Mutating a nanobody against a RidA family protein

The target is a RidA family protein from Actinomycetes: MAGNDEAVTPPPAPAYRRINDLVLLSGQVGVDALWRVVGPDFEDEARQVFRNIATTLAEVDCTLADAVFVRTYLSDFAYFAAFNDVWRAVFGDSPPARTTVQAGLHPPFRIECEVVAAVPPGAAGSPGR

The starting binder is a nanobody: QVQLQESGGGLVQAGGSLRLSCAVSGITISNYDMYWYRQAPGKQRELVAIIFKDGITKYADSAKGRFTISRDNTKNTVYLQMDNLKPEDTAVYYCNADSGSEKYWGQGTQVTVSS

Predicted starting complex, target first:
């Protein structure tokens, strides 16, 4: 069962680092506020990954619309079609650039995403770079 | 043309409550993640709350337990209920809509909390 009630230990890393107009997120996984993997369906875990990305981006005045590159690691390419369904629902018709690979993920994760976002200049009420 | 119009701001005593509204035209908010941000004078804009397309909510630590974000898709409107207000909540509050590929900002509404 993919979703479980066992909490995962957070990694010893910041949520993001910023350099100039780029924001690089640490790998994002599909955990809830208690650091439990959201499930049981893969799609629920994947949607949670993107909610966590959106939450982290919001800390730097960015949204999913500011994502420019997403590298996705899947534990099994059997999830590829389901991932694409979630991807389309999240990004619609103008998605960021992407790479998707299969990789050994720290159990129990089935998906992890690296995200690069670009900070837009002159957002309403936002300082520039 | 997409428009996000915040309202419901004003002057309130500490401990009081306000309800902000963000009326949206030109898009259907059911397809958007909706945000409230705020910006106090001389400070960077900061997240207050998110309500995702699927109804999941997330709050900044400063808002947890006092503020509630909600949406009414039939009225194409997002709300922020703010309770137990403090002087440090004084700011211009902005709503934002994000589809994953498009985003839009409102013009903001002023909230002032007197001690």
């Amino acid at each position: 069962m993919a979703g479980n009630d066992e909490a995962v230990t957070p990694p010893p890393a910041p949520a993001y680092r910023r350099i100039n107009d780029l924001v690089l997120l640490s790998g994002q996984v599909g955990v809830d506020a208690l650091w439990r993997v959201v499930g049981p369906d893969f799609e629920d875990e994947a949607r949670q990954v993107f909610r966590n990305i959106a939450t982290t981006l919001a800390e730097v005045d960015c949204t999913l619309a500011d994502a420019v590159f997403v590298r996705t690691y899947l534990s099994d390419f059997a999830y590829f079609a389901a991932f694409n369904d979630v991807w389309r629902a999240v990004f619609g018709d103008s998605p960021p650039a992407r790479t998707t690979v299969q990789a050994g993920l720290h159990p129990p994760f089935r998906i992890e995403c690296e995200v690069v976002a670009a900070v837009p200049p002159g957002a309403a009420g936002s300082p520039g770079r | 043309q997409v428009q996000l119009q915040e309202s419901g701001g004003g002057l309130v005593q500490a401990g009081g409550s306000l309800r902000l509204s963000c009326a949206v035209s030109g898009i259907t908010i059911s397809n958007y993640d909706m945000y409230w941000y705020r910006q106090a004078p001389g400070k960077q804009r900061e997240l207050v709350a998110i309500i995702f397309k699927d109804g999941i909510t997330k709050y900044a630590d400063s808002a947890k337990g006092r503020f509630t974000i909600s949406r009414d898709n039939t009225k194409n409107t997002v709300y922020l209920q703010m309770d137990n207000l403090k002087p440090e909540d004084t700011a211009v509050y902005y709503c934002n809509a994000d589809s994953g590929s498009e985003k839009y900002w409102g013009q903001g509404t002023q909230v002032t909390v007197s001690s």

Residues are numbered sequentially along each chain, without an antibody numbering scheme. All structures and binding changes here are computed predictions, not measurements.

The site begins on a target helix bearing Arg51, Ala54, Thr55 and Ala58, covered largely by the binder's CDR2. It continues through a loop containing Asp61 and Thr63 into a helical stretch with Ala65 and Asp66. The binder's CDR3 meets this region and reaches toward a second target segment, Ala89 to Ser94. Each round mutates the best design so far, called the reference.

Round 1 makes S99N in CDR3, and predicted affinity falls steeply. The binder's Ser99 only grazes target Val90 and Phe91. The variant cannot be placed reliably on the target, a loss those slight contacts do not explain.

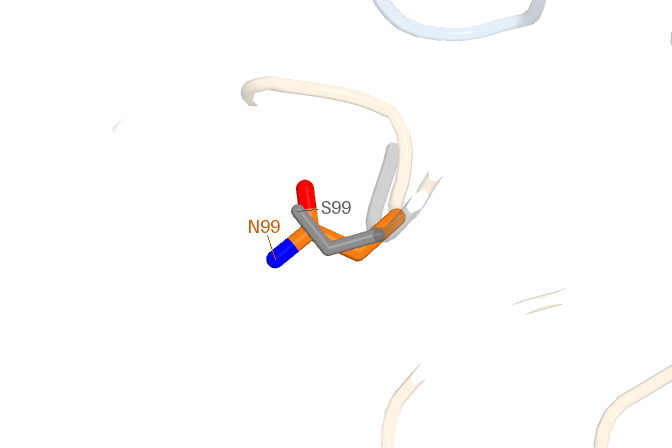
S99N is overlaid on the earlier pose, with the old side chain gray and the new one orange; target residues, blue elsewhere, are too distant to appear. Each close-up shows one of several predicted models, with close polar atoms joined by dashes; the text goes by what most predictions agree on, which may be fewer bonds.

Round 2 combines F52L, S99F and G100Y, and binding is expected to decrease greatly. In the reference, Phe52 rests against target Arg51 and Ala54, while Gly100 brushes target Leu64, Ala65, Val90 and Phe91. No dependable binding mode emerges. Removing the CDR2 ring or crowding CDR3 with aromatics could each be responsible.

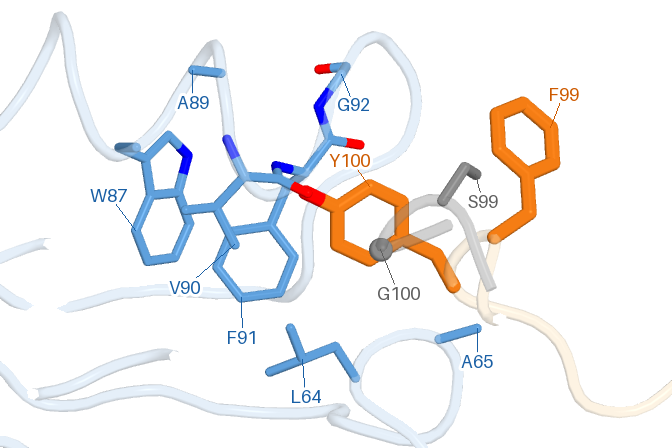
G100Y and S99F are overlaid on the earlier pose near target Leu64, Ala65, Val90 and Phe91.

In round 3, F52L, D98G and S99D are estimated to diminish binding severely. The binder's Asp98 hydrogen bonds to target Thr63 and the backbone of Ala65, and glycine has no side chain to do this work. That is a plausible cause, but Phe52 is also lost, and the new complex is too uncertain to interpret.

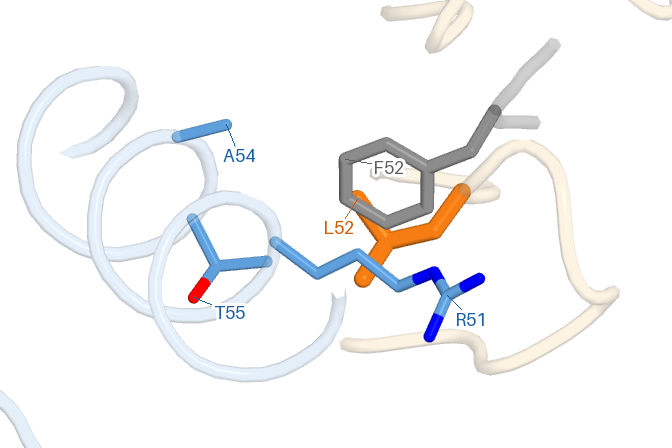
F52L is shown with target Arg51, Ala54 and Thr55.

After D33N, I56L and S99K in round 4, computed affinity stands far below that of the reference. The binder's Asp33 has only a glancing contact with target Leu64, whereas Ile56 lies against target Arg51. With no trustworthy structure for the variant, the effects of altered charge and shape cannot be separated.

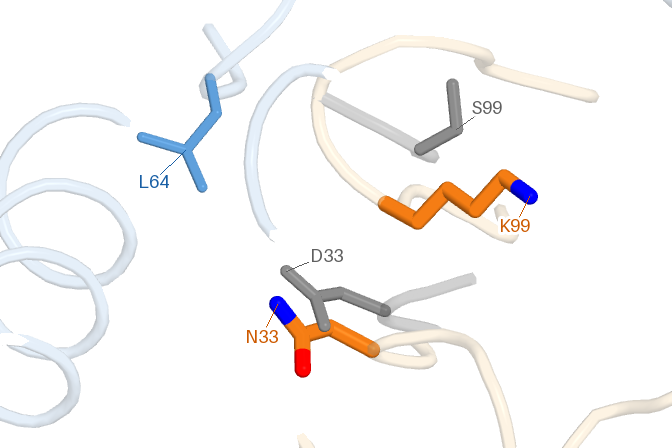
S99K and D33N are shown with target Leu64.

Where K103H is made in round 5, predicted affinity drops sharply. The binder's Lys103 lies along target Thr63 and Ala65 and forms a salt bridge with Asp66. Histidine's placement is unresolved, but being shorter and mostly neutral, it probably cannot maintain that pairing.

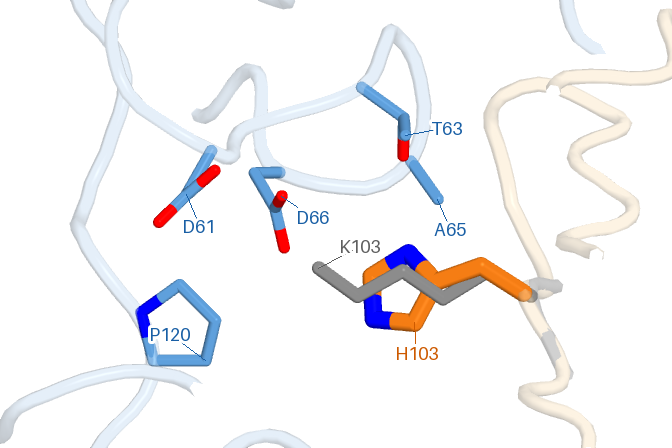
K103H is overlaid on the earlier pose near target Thr63, Ala65 and Asp66.

With G100P in round 6, binding is expected to decrease greatly. The glycine touches the target only lightly, yet the variant finds no convincing pose. Proline restricts the backbone, so CDR3 may need a conformation, or simply a clearance, that glycine allows.

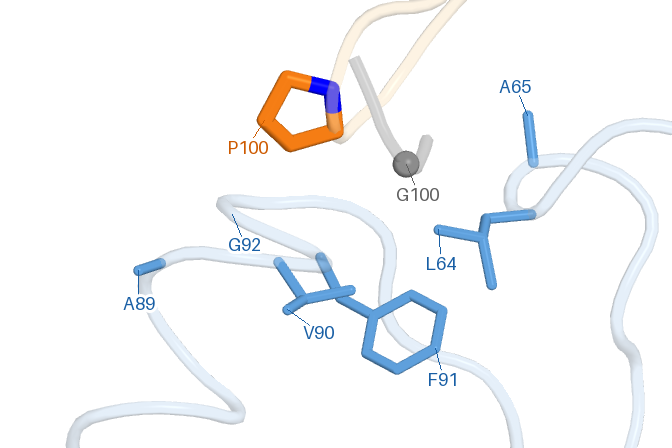
G100P is shown with target Leu64, Ala65 and Ala89 through Gly92.

In round 7, I56F is estimated to boost binding. Both the old and new CDR2 side chains lean on target Arg51, so the partner is unchanged. A flat aromatic ring may cover arginine better than a branched aliphatic group does, perhaps adding a cation–π attraction. The I56F variant becomes the reference.

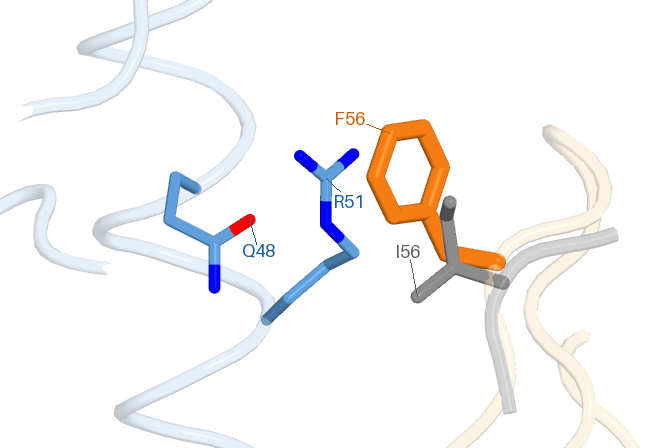
I56F is shown with target Gln48 and Arg51.

After D54R, F56L and G100A in round 8, modelled affinity stands far below that of the reference. The binder's Asp54 forms a salt bridge with target Arg51, which an arginine would tend to repel. The ring at 56 and the glycine at 100 disappear too, so the lack of a credible complex cannot be assigned to one mutation.

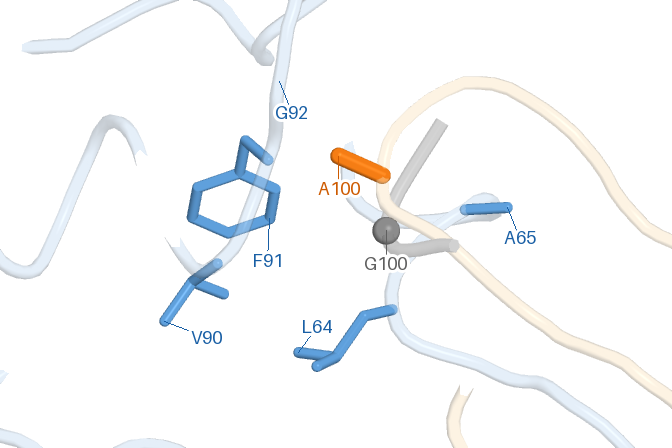
G100A is overlaid on the earlier pose near target Leu64, Ala65, Val90 and Phe91.

Round 9 makes K58Q, and predicted affinity falls heavily. The binder's Lys58 sits against target Thr55. Glutamine keeps much of the length while removing the charge, but the lysine has no salt bridge to lose, and the contacts do not explain why the pose becomes uncertain.

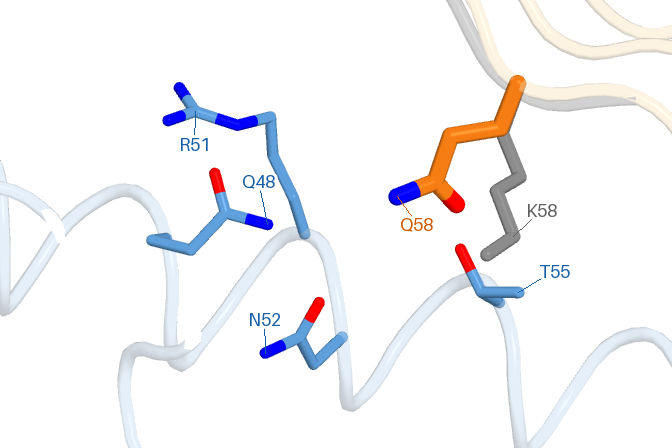
K58Q is overlaid on the earlier pose near target Gln48, Arg51, Asn52 and Thr55.

Round 10 applies S99N with Phe56 now present, and binding is expected to stay about level. Asn99 skims target Val90 and Phe91 as serine did, while the binder's Ser101 gains hydrogen bonds to the backbone of target Asp93 and Ser94. The contrast with round 1 suggests that tolerance of this mutation depends on the rest of the binder. The reference is unchanged.

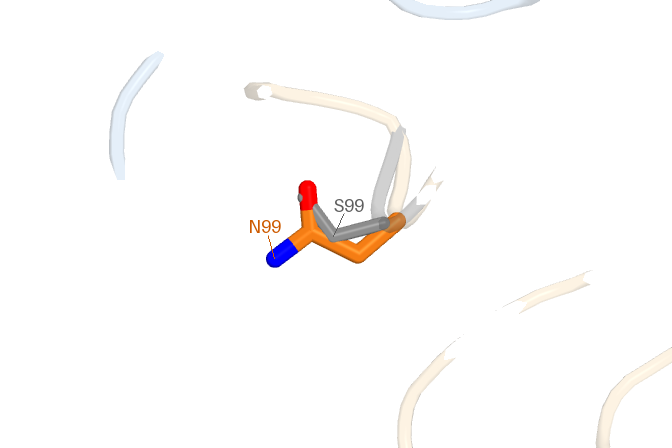
S99N is shown with no target residue close enough to draw.

In round 11, I50Y, G100A and S101M are estimated to weaken binding severely. The binder's Ile50 lies at the edge of contact with target Ala54 and Thr55, and Ser101 nestles against target Ser94. Every replacement adds bulk, so crowding is plausible, though no reliable structure confirms it.

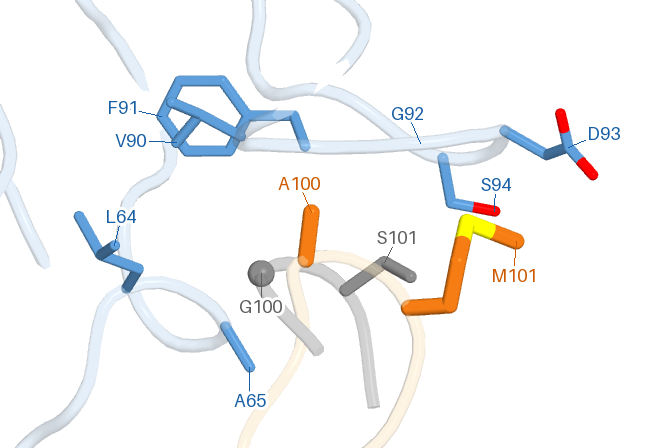
G100A and S101M are overlaid on the earlier pose near target Leu64, Ala65 and Val90 through Ser94.

After E102R in round 12, computed affinity stands far below that of the reference. The binder's Glu102 scarcely reaches target Ala65, and the variant has no well-defined placement. Charge reversal might disturb CDR3 itself, but the contacts offer no explanation.

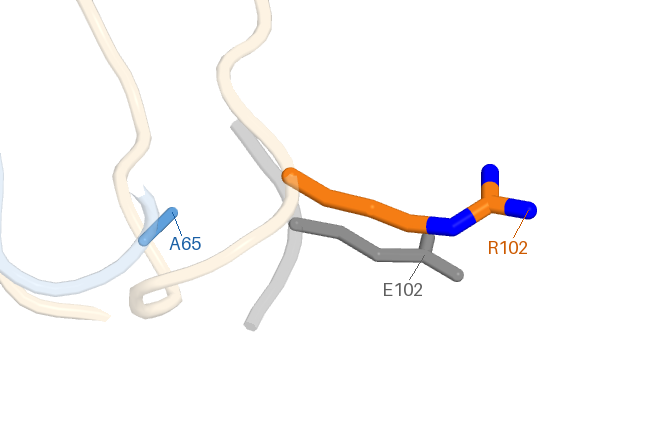
E102R is overlaid on the earlier pose near target Ala65.

Where D54E, F56K and E102D are made in round 13, predicted affinity plunges. The acidic exchanges keep their charge but alter their reach, while lysine replaces the ring beside target Arg51 with a like charge. The resulting arrangement is uncertain, but a disrupted hold on Arg51 is a reasonable guess.

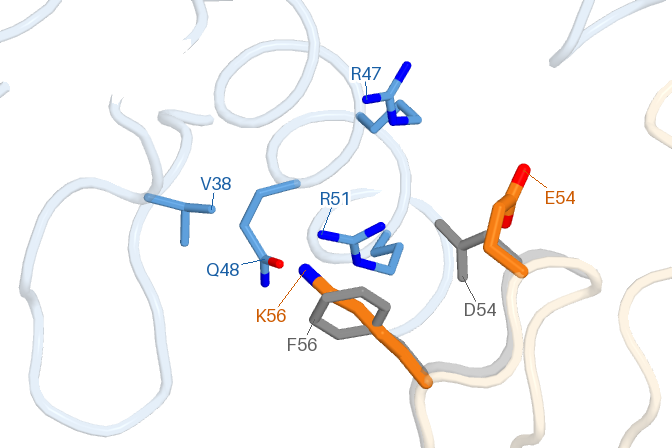
F56K and D54E are overlaid on the earlier pose near target Val38, Arg47, Gln48 and Arg51.

With Y35R in round 14, binding is expected to decrease. This CDR1 position still contacts target Thr63, and the binder's Lys53 gains a hydrogen bond to the backbone of target Val90. Tyrosine's rigid, neutral ring may fit here better than a flexible cation, by enough to outweigh the added bond.

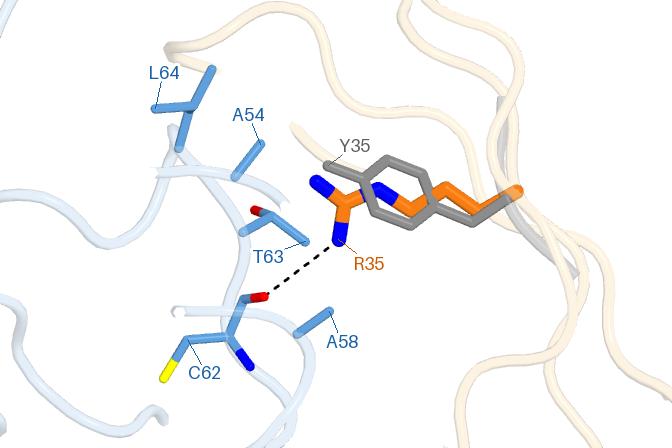
Y35R is shown with target Ala54, Ala58, Cys62, Thr63 and Leu64.

In round 15, G100I is estimated to diminish binding greatly. Although the glycine lies near hydrophobic target residues, including Val90 and Phe91, isoleucine yields no dependable complex. As with proline, the likely difficulty is limited room or backbone freedom.

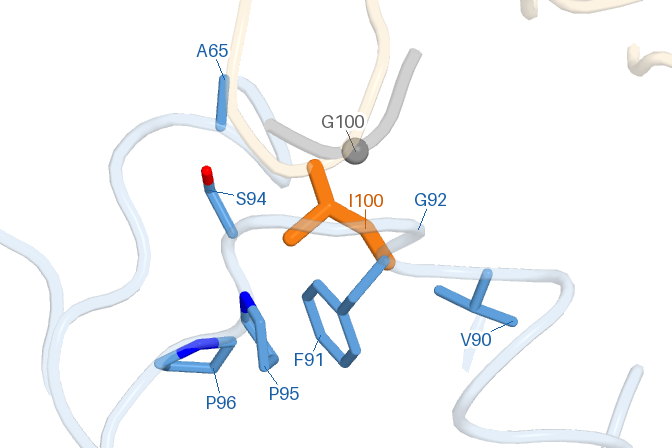
G100I is overlaid on the earlier pose near target Ala65, Val90, Phe91 and Ser94.

After D33N, K58Q and S99N in round 16, predicted affinity stands above that of the reference. Asn33 still grazes target Leu64, Gln58 keeps the contact with target Thr55, and Asn99 brushes target Gly92 as well as Val90 and Phe91. The binder's Ser101 gains hydrogen bonds to the backbone of target Asp93 and Ser94, but these also appeared in round 10 without benefit. On the same reference, K58Q alone was strongly unfavorable and S99N alone was neutral, while D33N has no separate test. The gain therefore belongs to the combination, which is carried forward as the new reference.

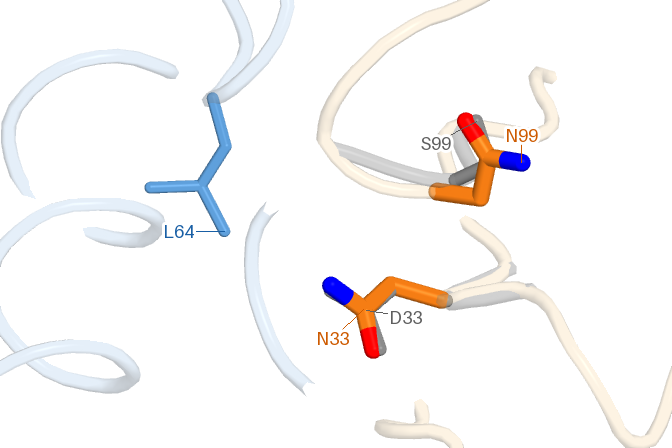
S99N and D33N are shown with target Leu64.

Round 17 makes F52W, S101G and E102D, and modelled affinity falls steeply. Trp52 retains target Arg51 and Ala54 and also reaches Phe50 and Leu64. The binder's Gln58 and Asp98 gain packing against target Arg51 and Ala65 respectively, while Asp102 remains peripheral. However, the binder's Ile50 loses its packing against target Thr55, and Gly101 lacks serine's hydrogen bonds to the backbone of target Phe91, Asp93 and Ser94. These losses may outweigh the added contact, although no mutation is isolated.

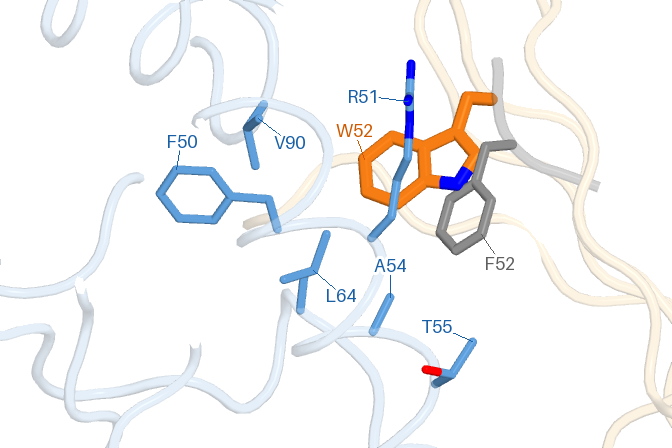
F52W is shown with target Phe50, Arg51, Ala54, Thr55, Leu64 and Val90.

The best design is that of round 16, carrying D33N, I56F, K58Q and S99N: QVQLQESGGGLVQAGGSLRLSCAVSGITISNYNMYWYRQAPGKQRELVAIIFKDGFTQYADSAKGRFTISRDNTKNTVYLQMDNLKPEDTAVYYCNADNGSEKYWGQGTQVTVSS

It is predicted to bind far better than the starting nanobody, with moderate confidence in the modelled interface.

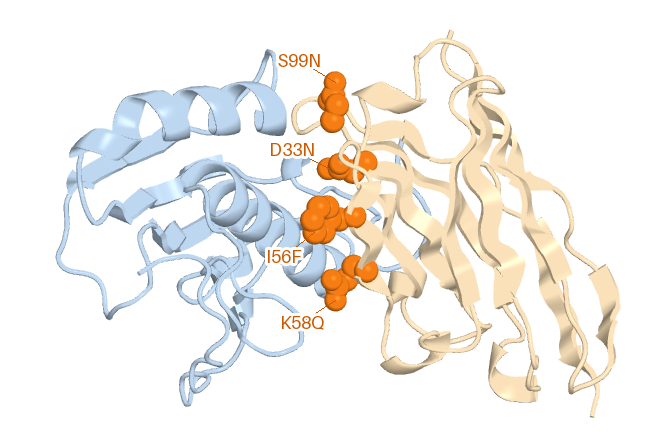
The final complex has the target in pale blue and the binder in pale orange, with side chains that differ from the start as orange spheres.

The predictions favor a binder that surrounds target Arg51 with an acid, Asp54, and the aromatic rings of Phe52 and Phe56. Of these, Phe56 has the clearest support, since it helps as a single mutation. Farther along the helix, the binder's Ile50 and Gln58 cover target Thr55, and its Tyr35, Tyr37 and Leu47 cover target Ala58. Framework Tyr94 and Trp105 add packing against target Pro127.

The favored polar contacts pair the binder's Arg45 and Lys103 with target Asp61 and Asp66 respectively. The binder's Asp98 hydrogen bonds to target Thr63 and the Ala65 backbone, its Lys53 to the Ala89 backbone, and its small, polar Ser101 to the backbone around Asp93. The predictions favor keeping glycine at binder position 100, and they disfavor arginine at 35 or 102, histidine at 103, and combinations that place a positive charge at 54 or 56. Asn33, Gln58 and Asn99 are favored as a set, so a mutation's result alone may be a poor guide to its result in company.